Recognition of a DUF493 domain by a helical minibinder

A protein surface that mixes exposed hydrocarbon, charged groups and free backbone edges poses a chemical problem: a partner must cover the nonpolar parts while compensating the polar groups it strips of water. The DUF493 domain-containing protein from Flavobacteriales presented such a site, spread over strands, loops and helices, to a 91-residue minibinder. All structures and binding effects described here came from computational prediction, not laboratory measurement.

Target sequence: MEEFEGLKVQLEQTDFPQVYFFKFIVPNKNDNVARVSALYSSDTQVQMKPSSSGKFISMSAKQVMLSADEIISIYKKASAIEGIISL

Starting binder sequence: QNKAFIKFYAALMGAGSPEEIAEEIYRKIKANPDEKELFEMVLEDLRDRMKELRSFIKKATDKEIAYYLRRALDFLEELIKRLEELYKALQ

Co-folded model of the target and the binder:
């Protein structure tokens, strides 16, 4: 939680709305893919790249964000996913 | 495109030092089975971000933006270096 405060301070120094590039890696389970996809609006394209054996998936998306709080909310929701790595 | 890119690296550098972020990523990788494969995917994704950053630096016409992007590149290079050291320790 405290590590998001530094991120928030930096984001608040930037202009909004902005296109933000999210990249997450999750264990390749249907629940995880659905949960990450649900972080975004229905219009957002999510690109997926499986790991060599398919055990993990890199999931990338670009979405227009209206505030630093909106971005932080996505990271907080993502952090609840077991095994997630936020890049 | 360069706006989203600048804002992403501002956020990353504000989250902690390269050492702190690398250690956090390392802990998360070690919590998963097949940590070696996960390390490789993480490094690949970070190297892709570094290629994007270098491309934006080449295209930057504003000197302050170019300077900021170079600081972000240095940050990302150190992060990758620390992760590579941790990955070699798994071999």
């Amino acid at each position: 939680m405290e590590e998001f405060e530094g991120l928030k301070v930096q984001l608040e120094q930037t202009d909004f709305p902005q296109v933000y590039f999210f990249k997450f890696i999750v264990p390749n389970k249907n629940d995880n893919v659905a949960r990450v996809s649900a972080l975004y609006s229905s219009d957002t394209q999510v690109q997926m790249k499986p790991s060599s054996s398919g055990k993990f998936i890199s999931m990338s998306a670009k979405q227009v964000m209206l505030s630093a709080d909106e971005i932080i909310s996505i990271y907080k929701k993502a952090s609840a996913i077991e095994g997630i790595i936020s890049l | 495109q360069n706006k989203a890119f600048i804002k992403f690296y501002a956020a990353l550098m504000g989250a902690g030092s390269p050492e702190e972020i690398a250690e956090e990523i390392y802990r998360k990788i070690k919590a998963n089975p097949d940590e070696k494969e996960l390390f490789e995917m993480v490094l690949e994704d970070l190297r892709d971000r570094m290629k994007e950053l270098r491309s934006f630096i080449k295209k930057a016409t504003d000197k302050e933006i170019a300077y900021y992007l170079r600081r972000a590149l240095d940050f990302l290079e150190e992060l990758i270096k620390r992760l590579e050291e941790l990955y070699k320790a798994l071999q």

Each round applied mutations to the best binder so far, called the working design. Residues belong to the binder unless assigned to the target.

In round 1, the N32D+D48E mutant was expected to bind more avidly than the starting design, and it became the working design. On helix 3, the longer E48 kept the salt bridge to target K49 and also reached target K23, a plausible source of the gain. Loop residue D32 lay against target F56, as the asparagine had.

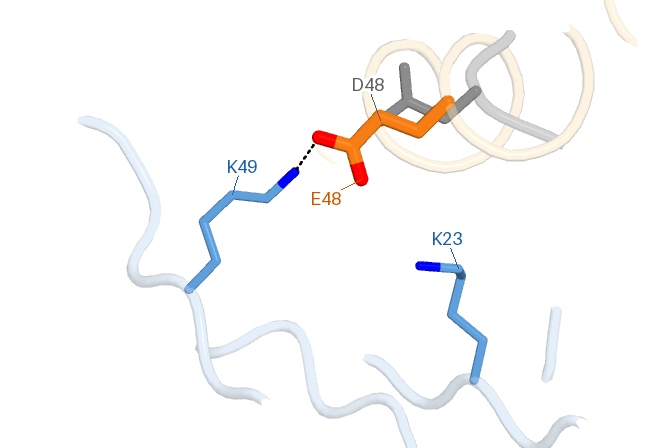
D48E beside target K23 and K49, with the old side chain gray, the new one orange and target residues blue. Only one of the repeated predictions is pictured each time, with dashes for its possible hydrogen bonds; some don't hold up in repeat predictions, and the text doesn't count them.

The F8H+G14A+R49M variant of round 2 was predicted to show stronger binding than the working design, and was adopted. On helix 1, H8 packed against target F21 and hydrogen-bonded to its backbone, where phenylalanine had made no steady contact. M49 gave up the arginine's backbone hydrogen bonds to target F21 and L87 but packed against target K23 and L87. A14 lost the glycine's backbone bond to target L7. Histidine may have taken over the arginine's polar role at the strand.

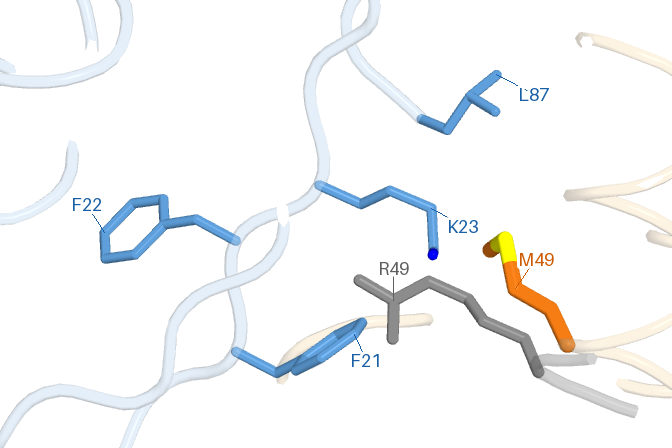
R49M with target F21, F22, K23 and L87.

In round 3, A14R+L38V+E44Q weakened the predicted association relative to the working design and was discarded. R14 met target Q10, but the shorter V38 lost target I85 and the neutral Q44 lost the salt bridge to target K49. Either loss could have contributed.

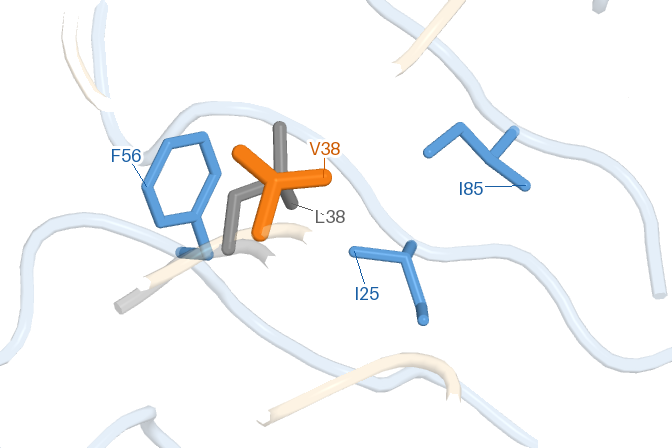
L38V with target I25, F56 and I85.

With A4L+H8T+E37L in round 4, computed affinity fell sharply, and the variant was dropped. T8 lost the backbone bond to target F21, while L37 could not reproduce the glutamate's hydrogen bonds to the target loop from S51 to K55. Added packing of L4 on target F21 apparently did not compensate.

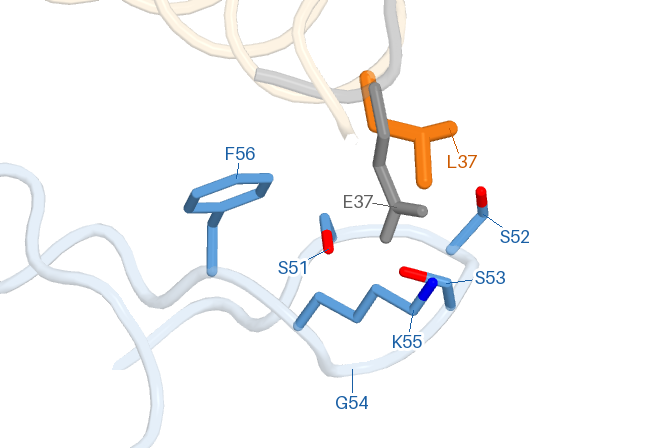
E37L beside the target stretch from S51 to F56.

The A15R+E24R+D45I mutant of round 5 was predicted to bind more avidly and became the working design. Where alanine had made no steady contact, R15 formed a salt bridge with target E3, packed on target F4 and L7, and hydrogen-bonded to target S86. R24, on helix 2, also reached that glutamate. I45 gave up polar bonds to target K49 and S58 and added packing on target I25. The new charges and hydrocarbon each seemed matched to their surroundings.

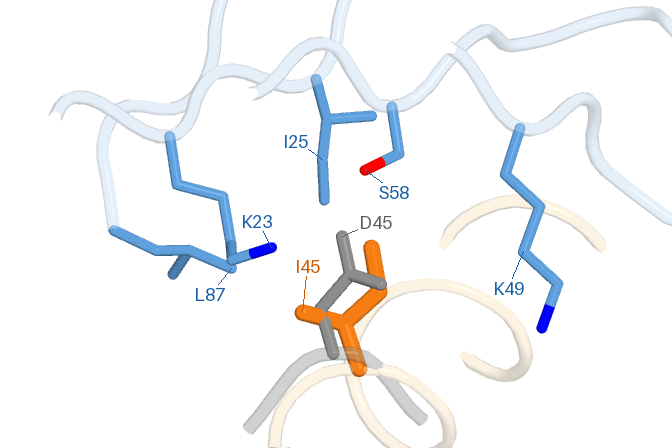
D45I with target K23, I25, K49, S58 and L87.

In round 6, the R15K+K28V+L38W variant was expected to show far weaker binding, and was set aside. K15 kept a hydrogen bond to target S86 but lost target E3, F4 and L7, suggesting that charge alone could not replace arginine's broad guanidinium group. V28 lost the lysine's bond to the backbone of target I84. W38 added contacts with target P27 and G83, so its part was unclear.

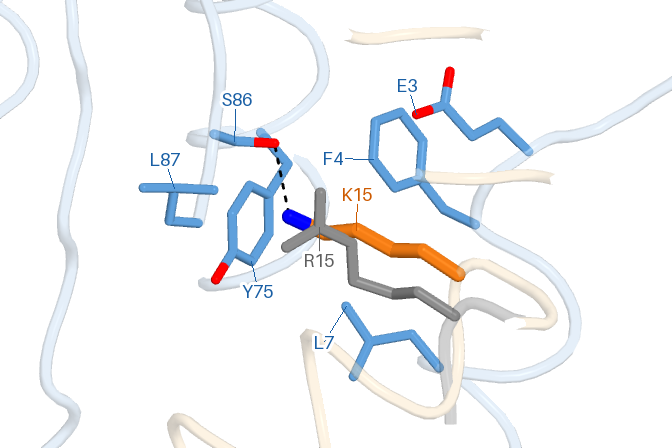
R15K with target E3, F4, L7, Y75, S86 and L87.

Relative to the working design, A11L+R15L in round 7 greatly weakened the modelled association and was not kept. L11 spread onto target L7, Q10 and L11, but L15 merely grazed target L7. Losing the arginine's network again seemed the likeliest cause.

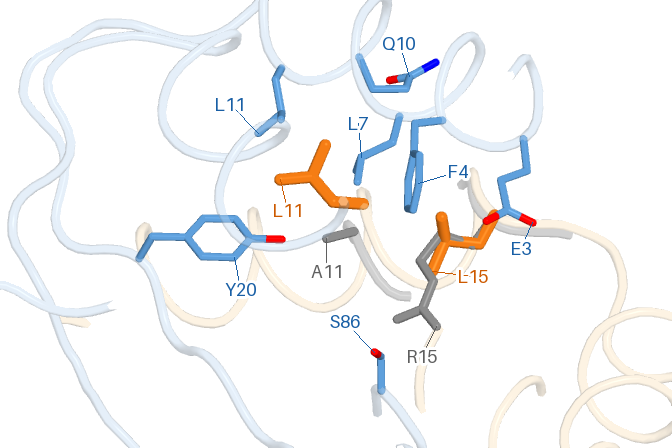
A11L+R15L with target residues including E3, L7, Y20 and S86.

For A14I+R24Q in round 8, predicted affinity decreased, and the working design stood. I14 added contact with target G6, but Q24 left target E3, and R15 lost its salt bridge there. Bulk at position 14 may have disturbed the neighboring arginine, or the charge at 24 may have been missed.

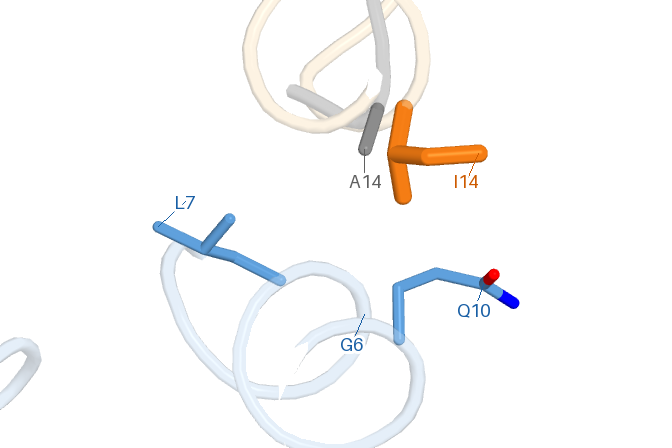
A14I with target G6, L7 and Q10.

The L38Y+M41F mutant of round 9 was expected to bind more avidly and was carried forward. Y38 kept the leucine's contacts, added target I25 and P27, and hydrogen-bonded to the backbone of target I25 and G83. F41 covered the methionine's patch, target P50, S51 and F56 to S58, and also reached target I25. The rings probably covered the sheet more fully, with the tyrosine hydroxyl satisfying backbone groups.

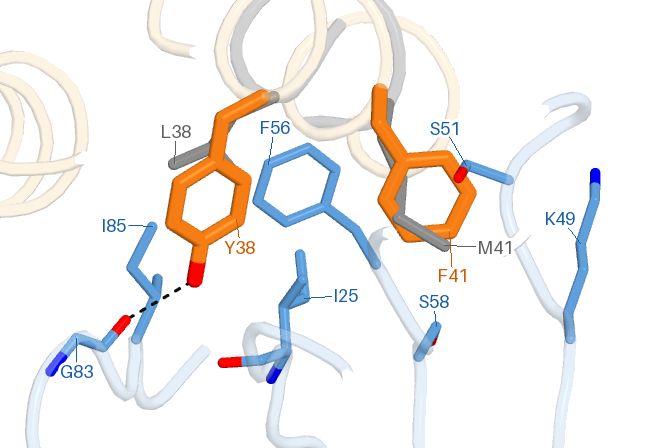
L38Y+M41F with target residues including I25, F56, S58, G83 and I85.

The F5I+A10E+D34G variant of round 10 was predicted to show binding on par with the working design, which was retained. Position 5 made no steady contact, and position 10 only brushed target Q10. G34 lost the salt bridge to target K55, suggesting that this loop pairing contributed little.

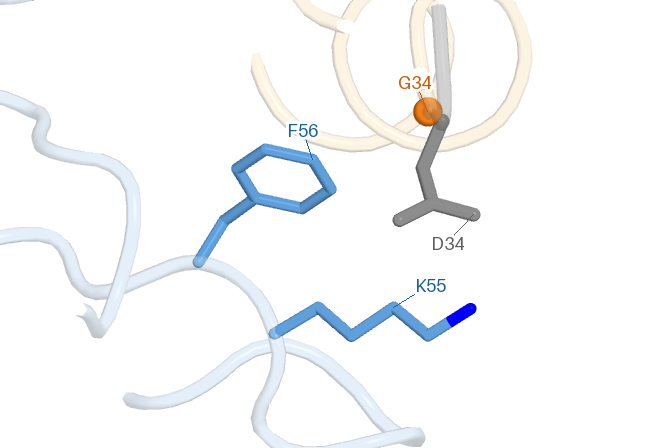
D34G with target K55 and F56.

In round 11, A4I+D34G did not alter the predicted association and was not adopted. I4 packed more fully on target V19, while the bridge to target K55 again vanished without evident cost.

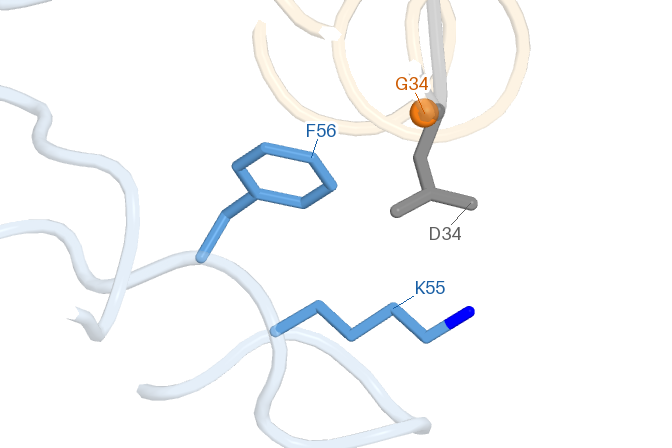
D34G near target K55 and F56.

With K7G+E20Q in round 12, computed affinity was maintained, and the working design stayed. K7 had only grazed target Q18 and position 20 had no steady partner, so there was little to lose.

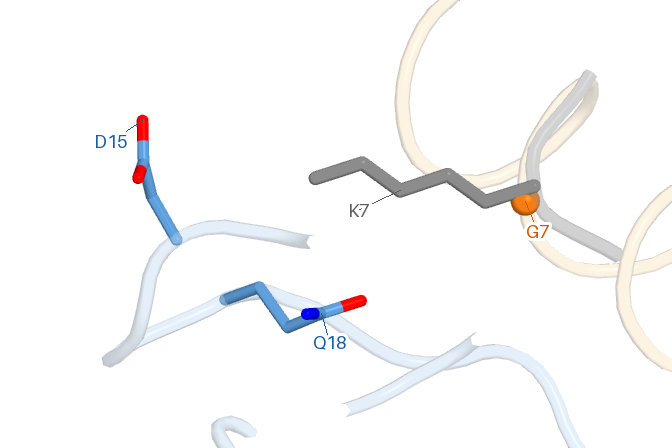
K7G with target D15 and Q18.

The L43V+R82N mutant of round 13 was expected to bind just as the working design did, and was not kept. Neither position, on helices 3 and 4, made steady contact with the target before or after.

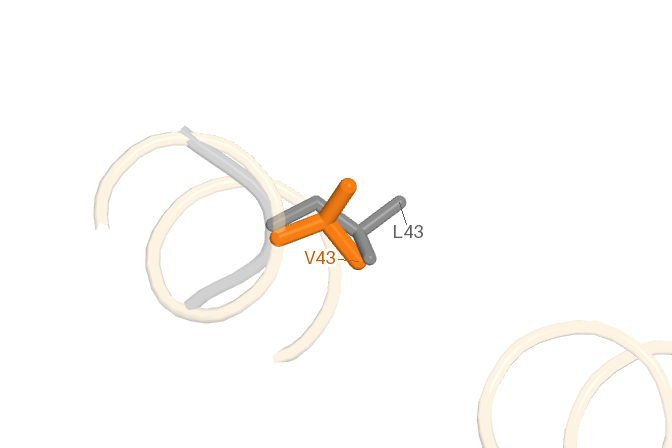
L43V, with no target residue close enough to draw.

In round 14, the Y38V+F41L+M49F variant was predicted to show far weaker binding, and was discarded. V38 lost both backbone bonds and retained only target F56, while L41 retained only target I25. F49 exchanged target L87 for target F21. Shrinking both central rings together probably left the sheet poorly covered.

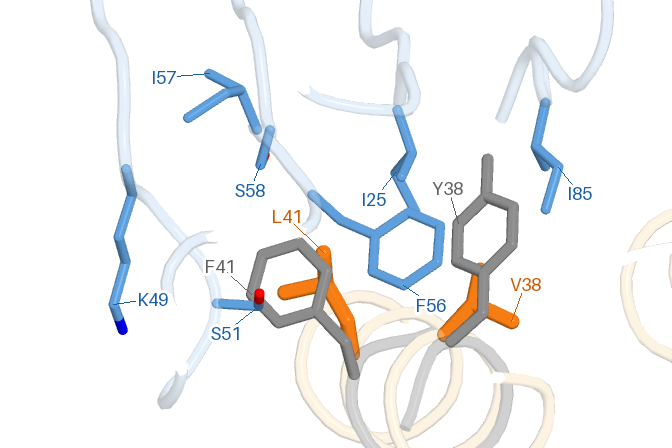
Y38V+F41L with target residues including I25, S51, F56, S58 and I85.

Relative to the working design, E37D+S55R in round 15 left the modelled association unchanged and was not adopted. D37 traded a salt bridge with target K55 for a hydrogen bond to target S53, apparently an even exchange. Position 55 stayed clear of the target.

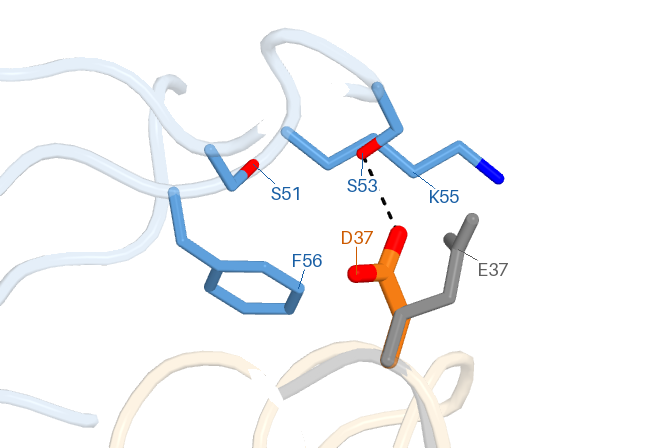
E37D with target S51, S53, K55 and F56.

For E37F+V42I+E48K in round 16, predicted affinity held steady, and the working design remained. F37 replaced its salt bridge with packing on the target loop, I42 packed on target I25 and I85, and K48 faced a like charge in target K49. Better packing may have offset the lost ion pairs. Position 37 did not need to be polar here, which cast suspicion on H8T in round 4, although the background had since changed.

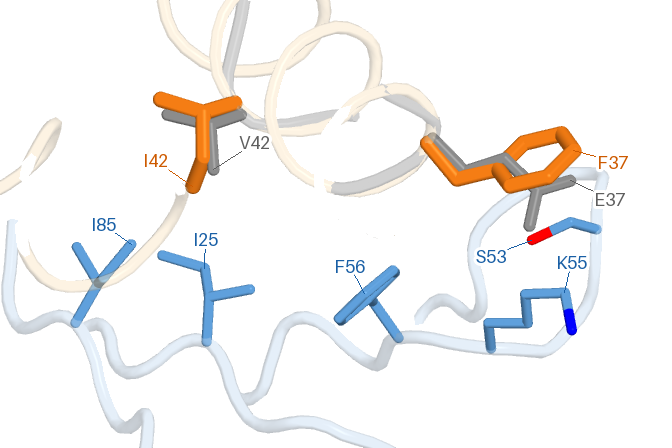
E37F+V42I with target I25, S53, K55, F56 and I85.

The D34N+E37D+F56L mutant of round 17 was predicted to bind as avidly as the working design and was not kept. N34 hydrogen-bonded to target K55 in place of a salt bridge, and D37 preserved the ion pair with that lysine. The binder's own position 56 had no steady target contact.

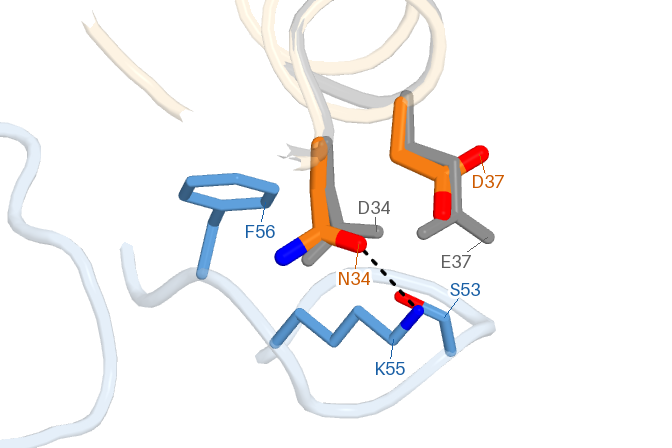
D34N+E37D with target S53, K55 and F56.

In round 18, the D32A+F41Y+E44D variant was expected to show comparable binding, so the working design stood. Y41 kept the ring's packing and added backbone bonds to target K49 and S58. A32 and D44 lost salt bridges to target K29 and K49, respectively, and H8 lost its bond to target F21. Gains and losses may have cancelled.

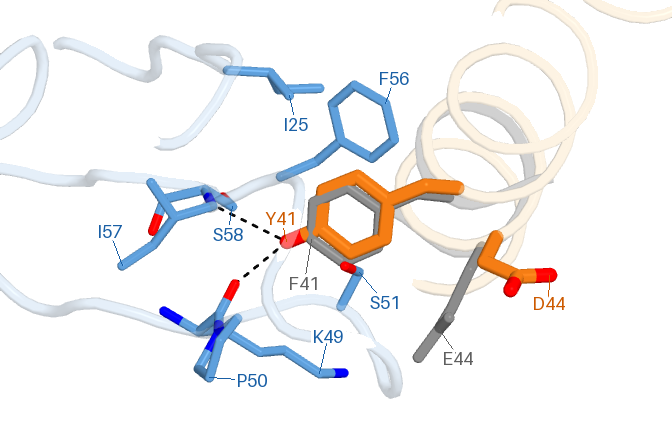
F41Y+E44D with target residues including I25, K49, F56 and S58.

Relative to the working design, I25E+F41H+E44L in round 19 did not shift the predicted association and was not adopted. H41 covered less of the sheet but hydrogen-bonded to the backbone of target K49. L44 packed on that lysine instead of pairing with it, and E25 kept contact with target I85 while nearing the like charge of target E3. The contacts did not explain why these changes cost so little.

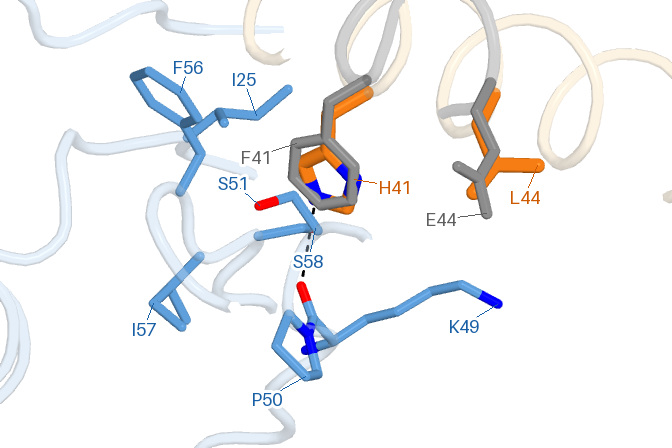
F41H+E44L with target residues including K49, P50, S51 and F56.

The best design was that of round 9, carrying F8H, G14A, A15R, E24R, N32D, L38Y, M41F, D45I, D48E and R49M. Its modelled interface was confident, and it was predicted to bind far better than the start.

Final binder sequence: QNKAFIKHYAALMARGSPEEIAERIYRKIKADPDEKEYFEFVLEILREMMKELRSFIKKATDKEIAYYLRRALDFLEELIKRLEELYKALQ

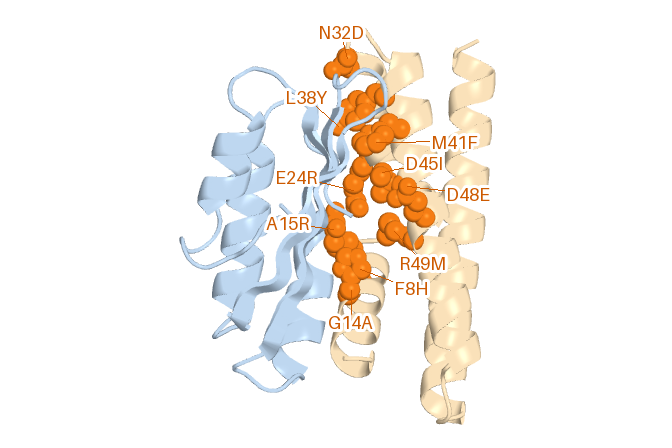
The final complex, with the target pale blue, the binder pale orange and side chains that differ from the start as orange spheres.

The predictions favored a largely nonpolar face on helix 3 over target I25, F56, I85 and L87. It comprised tyrosine at 38, bonding to target backbone, an aromatic ring at 41, where phenylalanine, tyrosine and histidine all served, isoleucine at 45 and methionine at 49. Beside it, they favored histidine at 8 against target F21, arginine at 15 between target E3 and S86, and a second arginine at 24. Acids facing the target's lysines were compatible, but those at 32, 34, 37, 44 and 48 could be replaced in some combinations.

The predictions disfavored variants that replaced R15, put threonine at 8, enlarged A14, placed valine or tryptophan at 38, or shrank both central rings. Because mutations always came in groups, each preference remained an inference, best supported where it recurred, as with arginine at 15 and the avoidance of valine at 38.